Stepwise edits to an antibody Fv against lactoylglutathione lyase

The target was lactoylglutathione lyase from Bacillota.

Target sequence: MITGIHHVSMKCTAEEFPRVHAFYSELLGLPAEHEWNGGVMYRCGNCLIEIFNDQPGIREKGAVRHFAFCCDTVDETVKKLEEAGYECFVAPKEIILDSKPEVRARIAFVKGPVGEEIELFDEH

Starting Fv, numbered sequentially along each chain: VH: QVQLLQSGAELVRPGASVTLSCKASGYNFTVFLIHWVKQTPVRGLDWIGAFFPFDGSSASNQKVKGRAILTADKSSSTAYMELRSLTSEDSAVYYCTRDLFVGGSDVWGTGTTVTVSS VL: DVLMTQTPLSLPVSLGGQASISCRSSQSIDKDSFLTTLEWYLQKPGQSPKLLIYKISNRASGVPDRFSGSGSGTDFTLKISRVETEDLGVYYCFQNNDWRATFGGGTKLEIK

Computed backbone of the complex, before any changes:
Amino acid sequence: MITGIHHVSMKCTAEEFPRVHAFYSELLGLPAEHEWNGGVMYRCGNCLIEIFNDQPGIREKGAVRHFAFCCDTVDETVKKLEEAGYECFVAPKEIILDSKPEVRARIAFVKGPVGEEIELFDEH
Amino acid sequence: QVQLLQSGAELVRPGASVTLSCKASGYNFTVFLIHWVKQTPVRGLDWIGAFFPFDGSSASNQKVKGRAILTADKSSSTAYMELRSLTSEDSAVYYCTRDLFVGGSDVWGTGTTVTVSS
Amino acid sequence: DVLMTQTPLSLPVSLGGQASISCRSSQSIDKDSFLTTLEWYLQKPGQSPKLLIYKISNRASGVPDRFSGSGSGTDFTLKISRVETEDLGVYYCFQNNDWRATFGGGTKLEIK
């Protein structure tokens, strides 16, 4: 039985890794829970962000468009990331997803250190 | 308050070595690069190298490769640059600075003057 | 290595006037690059360098809006409107690739 998502995995080069580490561990505050030669997993609740640092990732968009963090401080987080020089390409806003059941949220999108698209999502 | 506190002036002889220190406070020392920068009146600012305290990786420019050893002590949040085989051309002010990556080098040390004379 | 060529080497200006400093890189710098960026620093006499502009055009905290950075590809410009005495010093552009970086030769801003 599937019980959850264990991790989301991305790649970066060894040269890119310090930026990636600072972004996830310091700016997002996700502790480096598992470290090995060539990679790290950062803890985010019941899920992990896995980074391999051995080659560039694919930057073109495919069927996976973005991933979303649960975030109860969307506006503050966007401000912190923008002050650190990261792009917010969808400013904080309220949405209503016309689904069954309906979803109401405050959201934003930022671009991560290796071009990954990240949604911040505060579901009401 | 984020600060980088550098060691005091050094007077050394040609052929000797010197170790400069850069003590960081007010932030998580392990998550950002430290750059070392040389300044002379003739050349202005000249980048020496970078060090990543998290895993100890480093790089330096070709002019000082093999002579500059970049290290740190995580427990004291202190970065070090050892410069070996000194010549008069190494007489300079040396800065350390924190690199926020996208946000630039936002905090600089006050500099350490190294004088190489016989 | 990326070479950074700054012009002019010396820039005399009148108080309240405008200044424009050019920086040319030997390799293209993409504003959307996640590794390589272009920064501007000011060093006043007797002081450490101070960050003015990061990522080509973003002003650092506390930097007045009379400073602006622009450019793309290999050509970058720092503009200073309404020059004040506190703006005097040496300006450096800086190409930063984390593990390999290069300063320009500097531009001394001085009063006519």

All structures and outcomes here were computed rather than measured, and real binding may differ from these predictions.

Step 1 put glutamate in place of VH Asp55, which grazed target Phe17, and alanine in place of VL Leu35, which lay against target Glu16 and made a backbone hydrogen bond to Arg19. In this binder, the edits had little effect on predicted binding. Glu55 rested on target Phe17 and hydrogen-bonded to target Asn53, while Ala35 hardly reached Arg19, so gain and loss may have cancelled. The starting design remained the parent sequence, the best so far and the base for further edits.

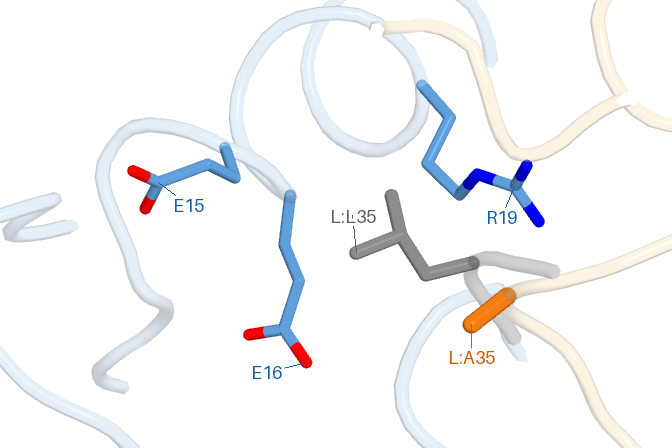
Alanine in place of VL Leu35, with the old side chain gray, the new one orange and target Glu15, Glu16 and Arg19 blue. The close-ups each come from a single predicted structure, whose polar contacts are dashed; the text counts only contacts that most of the models share.

Step 2 put leucine in place of both VH Phe32, which contacted target Ala22 and Glu26, and VH Phe101, which covered target Pro18, Arg19 and Ala22. The variant was expected to be less able to bind. Leu32 only brushed Ala22, and Leu101 kept just Pro18 and Arg19. Although VH Val102 picked up Arg19, the leucines probably covered this target helix less fully than the broad rings had. Neither edit was kept.

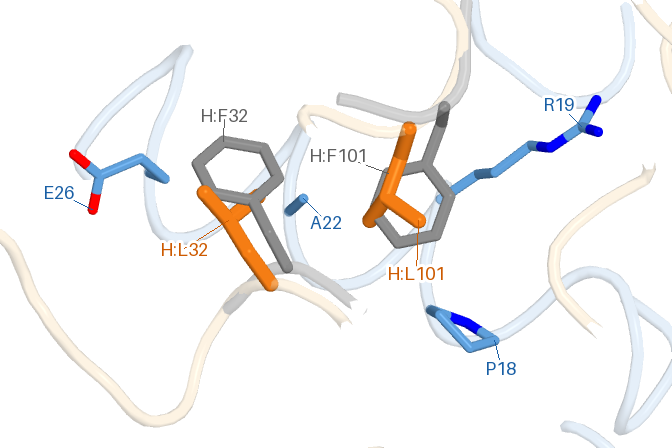
Leucine in place of VH Phe32 and VH Phe101, with target Pro18, Arg19, Ala22 and Glu26.

Step 3 tried asparagine in place of VH Phe54, which sat against target Phe17, His21 and Glu35, and aspartate in place of VL Asn96, which had no lasting contact. Under these edits, computed affinity fell sharply. Asn54 offered only a hydrogen bond to His21, and Asp96 stayed unengaged. Despite new contacts elsewhere, VH Phe52 lost Phe17 and VL Asp98 lost its salt bridge to target Arg19. Either the missing ring or the added charge could have been responsible, and both edits were discarded.

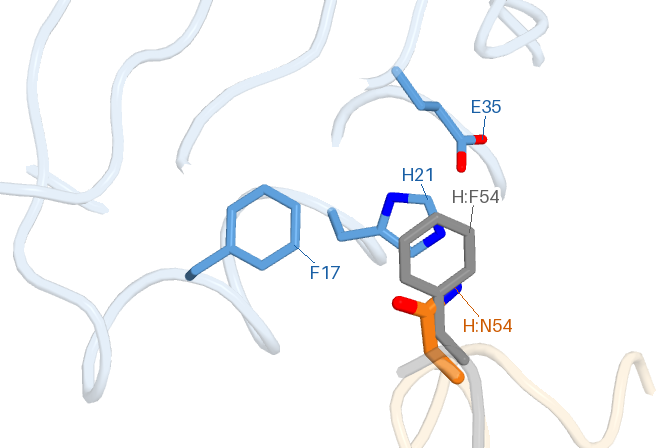
Asparagine in place of VH Phe54, with target Phe17, His21 and Glu35.

Step 4 put threonine in place of VH Asn28, which skimmed target Glu26, and alanine in place of VH Phe101, the ring over target Pro18, Arg19 and Ala22. Predicted target engagement was greatly reduced relative to the parent sequence. The variant could not be placed reliably, leaving its contacts unknown. Together with step 2, this suggested a need for a large side chain at VH 101, though neither step changed it alone. The parent sequence stood.

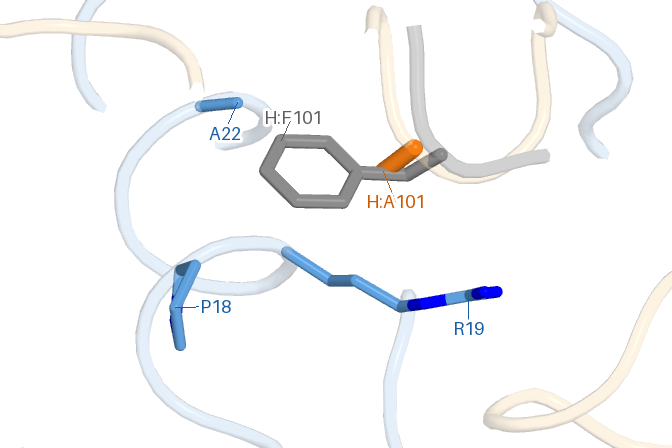
Alanine in place of VH Phe101, with target Pro18, Arg19 and Ala22.

Step 5 introduced leucine in place of VH Val31, which touched target His21 and Glu26, and tyrosine in place of VL Asn96, which lacked a steady partner. Applied to the parent sequence, the pair strongly disfavored modelled binding. No trustworthy arrangement of the complex emerged. Both side chains had grown, so crowding was possible, but there were no contacts to check this against. The pair was dropped.

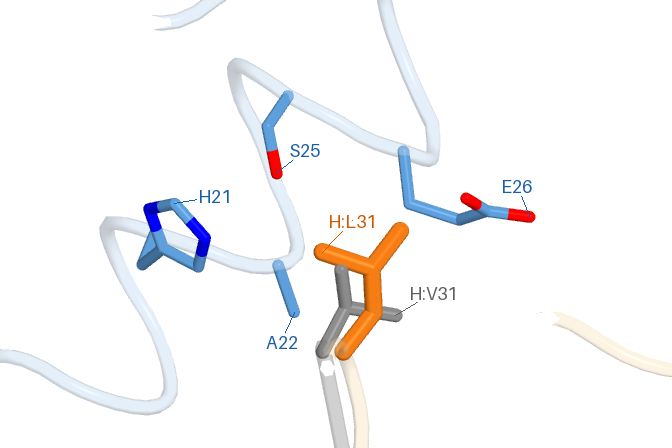
Leucine in place of VH Val31, overlaid on the pose of the parent sequence, with target His21, Ala22, Ser25 and Glu26.

Step 6 put asparagine in place of VH Asp55, at the edge of target Phe17, and proline in place of VL Asp98, which formed a salt bridge with target Arg19. Once introduced, the edits improved predicted binding. Asn55 still only grazed Phe17, Pro98 had no consistent contact, and VL Phe34 lost target Lys111. The contacts did not explain the gain, although proline may have stiffened the third VL binding loop. Both edits entered the parent sequence.

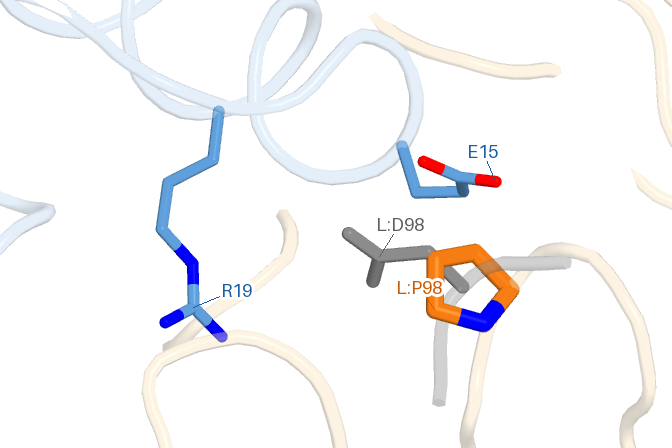
Proline in place of VL Asp98, with target Glu15 and Arg19.

Step 7 tried tyrosine in place of VH Phe52, which contacted target Phe17, Pro18 and His21, and valine in place of VL Leu35, now resting on target Glu15. The variant was predicted to be about as able to bind as before. Tyr52 kept Phe17 and Pro18 but lost His21, while Val35 reached both Glu15 and Glu16. These conservative edits seemed to trade similar contacts, and the parent sequence was unchanged.

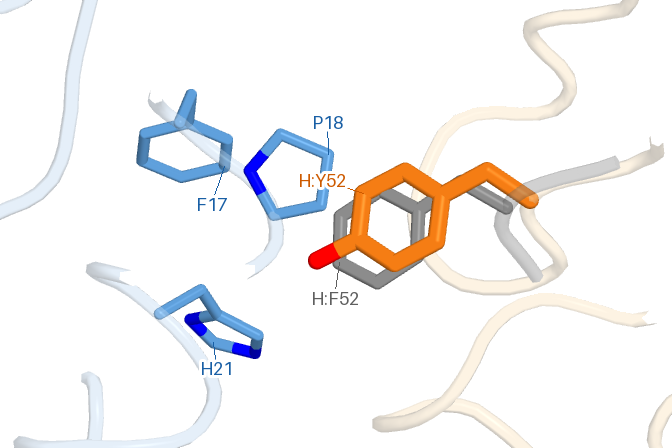
Tyrosine in place of VH Phe52, with target Phe17, Pro18 and His21.

Step 8 put glutamine in place of VH Val31, which met target His21 and Glu26, and leucine in place of VH Phe52, which met target Phe17, Pro18 and His21. With this pair, expected affinity dropped steeply. The binding geometry was too uncertain to read. A longer polar side chain or the loss of a flat ring might have spoiled the fit along the helix. Neither edit was retained.

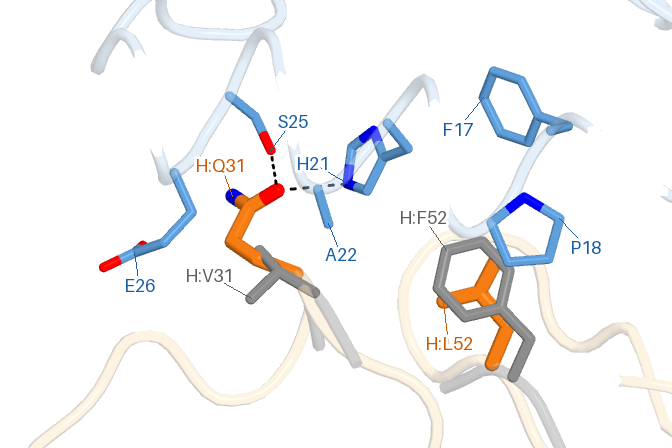
Glutamine in place of VH Val31 and leucine in place of VH Phe52, with target Phe17, Pro18, His21, Ala22, Ser25 and Glu26.

Step 9 introduced tyrosine in place of VH Phe54 and isoleucine in place of VL Phe34. The former had touched target Phe17, His21, Glu35 and Val40, and the latter target Arg59, Val114 and Gly115, with a backbone hydrogen bond to Arg19. Modelled engagement was comparable to that of the parent sequence. Tyr54 gained a hydrogen bond to Glu35 but gave up Val40. Ile34 lay against target Glu16 and Val114 and preserved the backbone bond. The exchanges apparently balanced and were not carried forward.

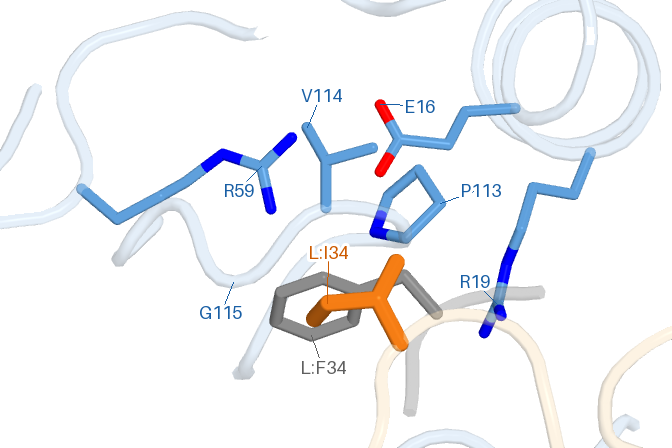
Isoleucine in place of VL Phe34, with target Glu16, Arg19, Arg59, Pro113, Val114 and Gly115.

Step 10 put tyrosine in place of VH Phe32, which lay on target Ala22 and Glu26, and phenylalanine in place of VL Tyr54, a framework residue against target Gly85. Applied together, the edits favored binding in the prediction. Both rings kept their partners, and VH Val31 shifted from target His21 to Ala22. These contacts gave no clear reason why adding one hydroxyl and removing another should help. The variant became the parent sequence.

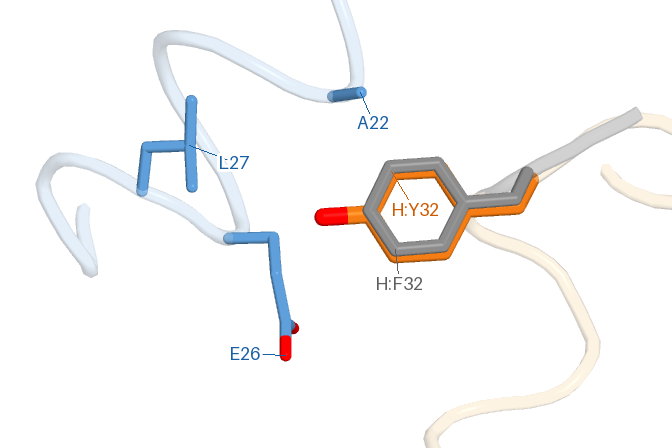
Tyrosine in place of VH Phe32, with target Ala22, Glu26 and Leu27.

Step 11 tried alanine in place of VH Val102, which touched target Gly85 and Tyr86, and aspartate in place of VL Phe34, still against target Arg59, Val114 and Gly115. In this binder, the pair impaired computed binding. Ala102 kept the same neighbors. Asp34 retained the backbone bond to target Arg19 and formed a salt bridge with Arg59, but lost the ring's packing. The charge pair probably did not repay the nonpolar surface removed by the two edits, which were set aside.

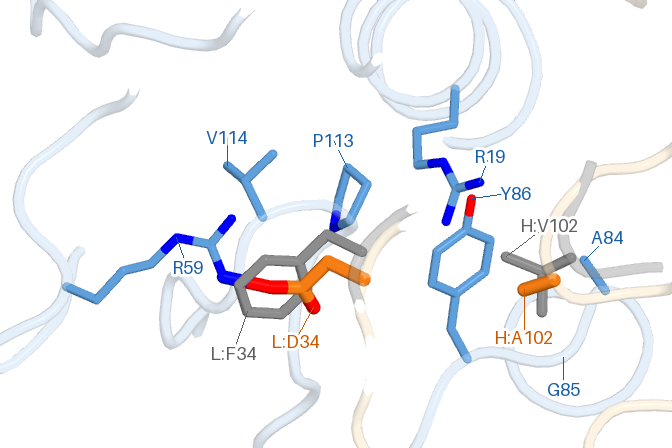
Aspartate in place of VL Phe34 and alanine in place of VH Val102, with target Arg19, Arg59, Ala84, Gly85, Tyr86, Pro113 and Val114.

Step 12 put glycine in place of VH Phe52, the ring on target Phe17, Pro18 and His21, and leucine in place of VL Phe34, the ring on target Arg59, Val114 and Gly115. The variant was expected to be far less able to bind. Gly52 made no stable contact, VH Phe54 lost target Glu35 and Val40, and VL Arg100 lost its salt bridge to target Glu15. Leu34 found target Tyr86 and Pro113 and kept the backbone bond, so the gap and flexibility left by glycine seemed the likelier cause. The parent sequence stood.

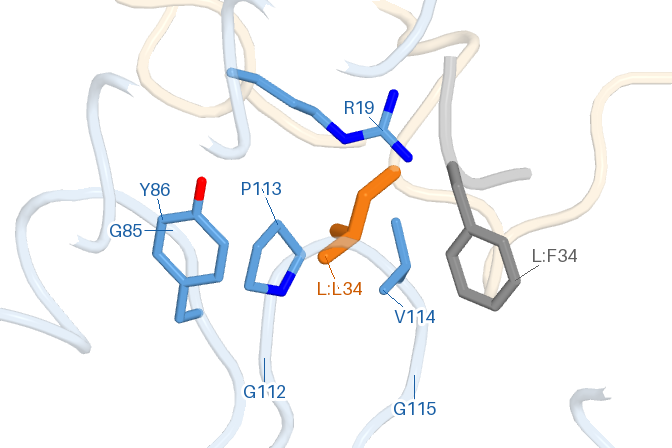
Leucine in place of VL Phe34, with target Arg19, Gly85, Tyr86, Gly112, Pro113, Val114 and Gly115.

Step 13 introduced glutamine in place of VH Gly104, which had no regular contact, and isoleucine in place of VL Phe34, which covered target Arg59, Val114 and Gly115. Under these edits, predicted affinity went up. Gln104 hydrogen-bonded to the backbone of target Ala84. Ile34 nestled among target Glu16, Arg19, Tyr86 and Pro113, with its backbone bond intact. VH Asp99 gained a salt bridge to Arg19, VH Leu33 met target Pro18, and VH Phe101 moved from Pro18 and Arg19 to target Glu26. Isoleucine had brought no net gain in step 9, which hinted at glutamine or the combination as the cause, though neither was isolated. Both edits joined the parent sequence.

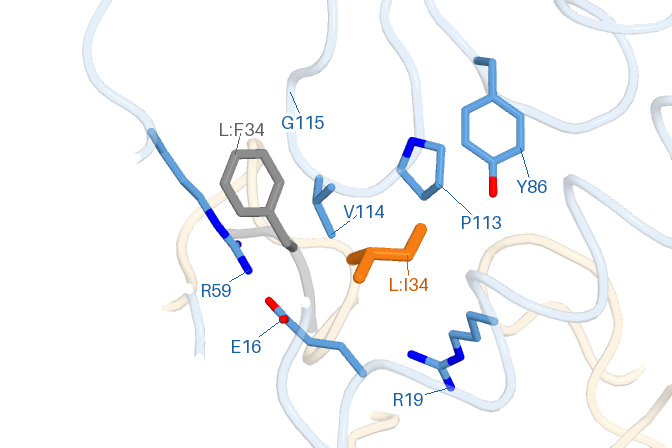
Isoleucine in place of VL Phe34, with target Glu16, Arg19, Arg59, Tyr86, Pro113, Val114 and Gly115.

Step 14 put leucine in place of both VL Phe54, which rested on target Ala84 and Gly85, and VL Arg100, which formed a salt bridge with target Glu15. Computed engagement was reduced relative to the parent sequence. Leu54 only skimmed target Glu83 and Ala84, Leu100 found no steady partner, and VH Phe101 slipped from target Glu26 and Leu27 back to Arg19. Losing the ring, the charge pair or both probably outweighed the contacts gained nearby. Neither edit was kept.

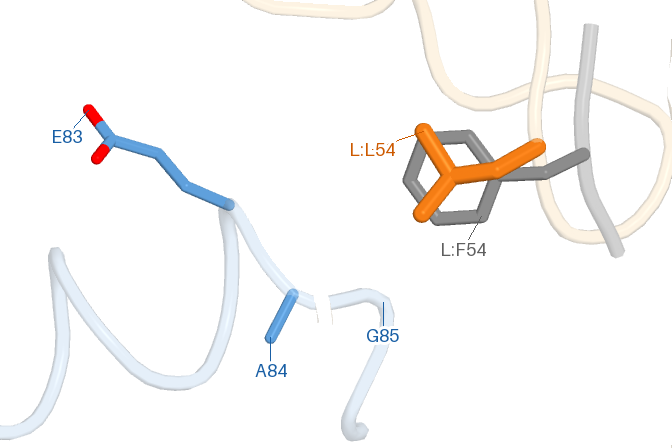
Leucine in place of VL Phe54, with target Glu83, Ala84 and Gly85.

Step 15 tried tryptophan in place of VH Asp99, the salt-bridge partner of target Arg19, and valine in place of VL Ile34, which touched target Glu16, Arg19, Tyr86 and Pro113. Applied to the parent sequence, the pair strongly disfavored predicted binding. Trp99 lay on target Pro18 and Arg19 without pairing the charge, and Val34 kept only Glu16 and its backbone bond. Backbone hydrogen bonds from VH Phe101 to Tyr86 and from VL Leu35 to Arg19 disappeared. The bulky ring may have disrupted the network around Arg19, while valine seemed too short to reach the target's loops. Both edits were discarded.

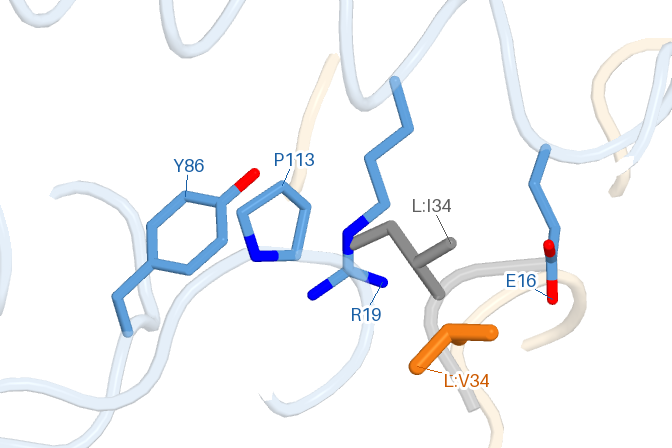
Valine in place of VL Ile34, with target Glu16, Arg19, Tyr86 and Pro113.

The best design overall came from step 13 and carried VH Tyr32, Asn55 and Gln104 with VL Ile34, Phe54 and Pro98. It was predicted to bind far better than the starting design, and its interface was modelled with confidence.

Final sequence: VH: QVQLLQSGAELVRPGASVTLSCKASGYNFTVYLIHWVKQTPVRGLDWIGAFFPFNGSSASNQKVKGRAILTADKSSSTAYMELRSLTSEDSAVYYCTRDLFVGQSDVWGTGTTVTVSS VL: DVLMTQTPLSLPVSLGGQASISCRSSQSIDKDSILTTLEWYLQKPGQSPKLLIFKISNRASGVPDRFSGSGSGTDFTLKISRVETEDLGVYYCFQNNPWRATFGGGTKLEIK

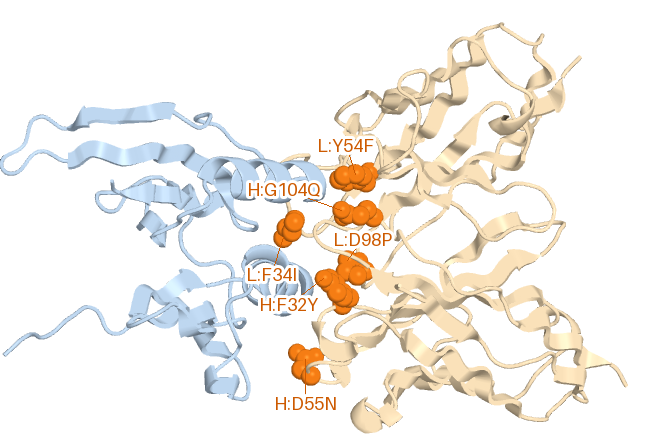
The whole final complex, with the target pale blue, the binder pale orange and the side chains that differ from the start as orange spheres.

The predictions favored broad aromatic cover of the target helix running from Glu15 to Leu27. That came from VH Tyr32, Phe52, Phe54 and Phe101 and VL Trp99, with a compact valine at VH 31. Tyrosine appeared tolerable at VH 52 and 54. They also favored polar partners for the helix's charges. Target Arg19 was held by acidic VH Asp99 and by hydrogen bonds from VL Ile34, Leu35 and Asn96, with VL Pro98 alongside, while target Glu15 paired with basic VL Arg100. Around target Ala84 to Tyr86 and Pro113, the preferred arrangement was nonpolar packing from VH Val102, VL Ile34 and VL Phe54, with VH Gln104 and VL Lys55 hydrogen-bonding to the target backbone.

Because the edits came in pairs, preferences at single positions remained inferences. Within that limit, the predictions favored avoiding nonaromatic residues at VH 32, 52, 54 and 101 and VL 54, longer side chains at VH 31, aspartate or valine at VL 34, and loss of the charges at VH 99 and VL 100.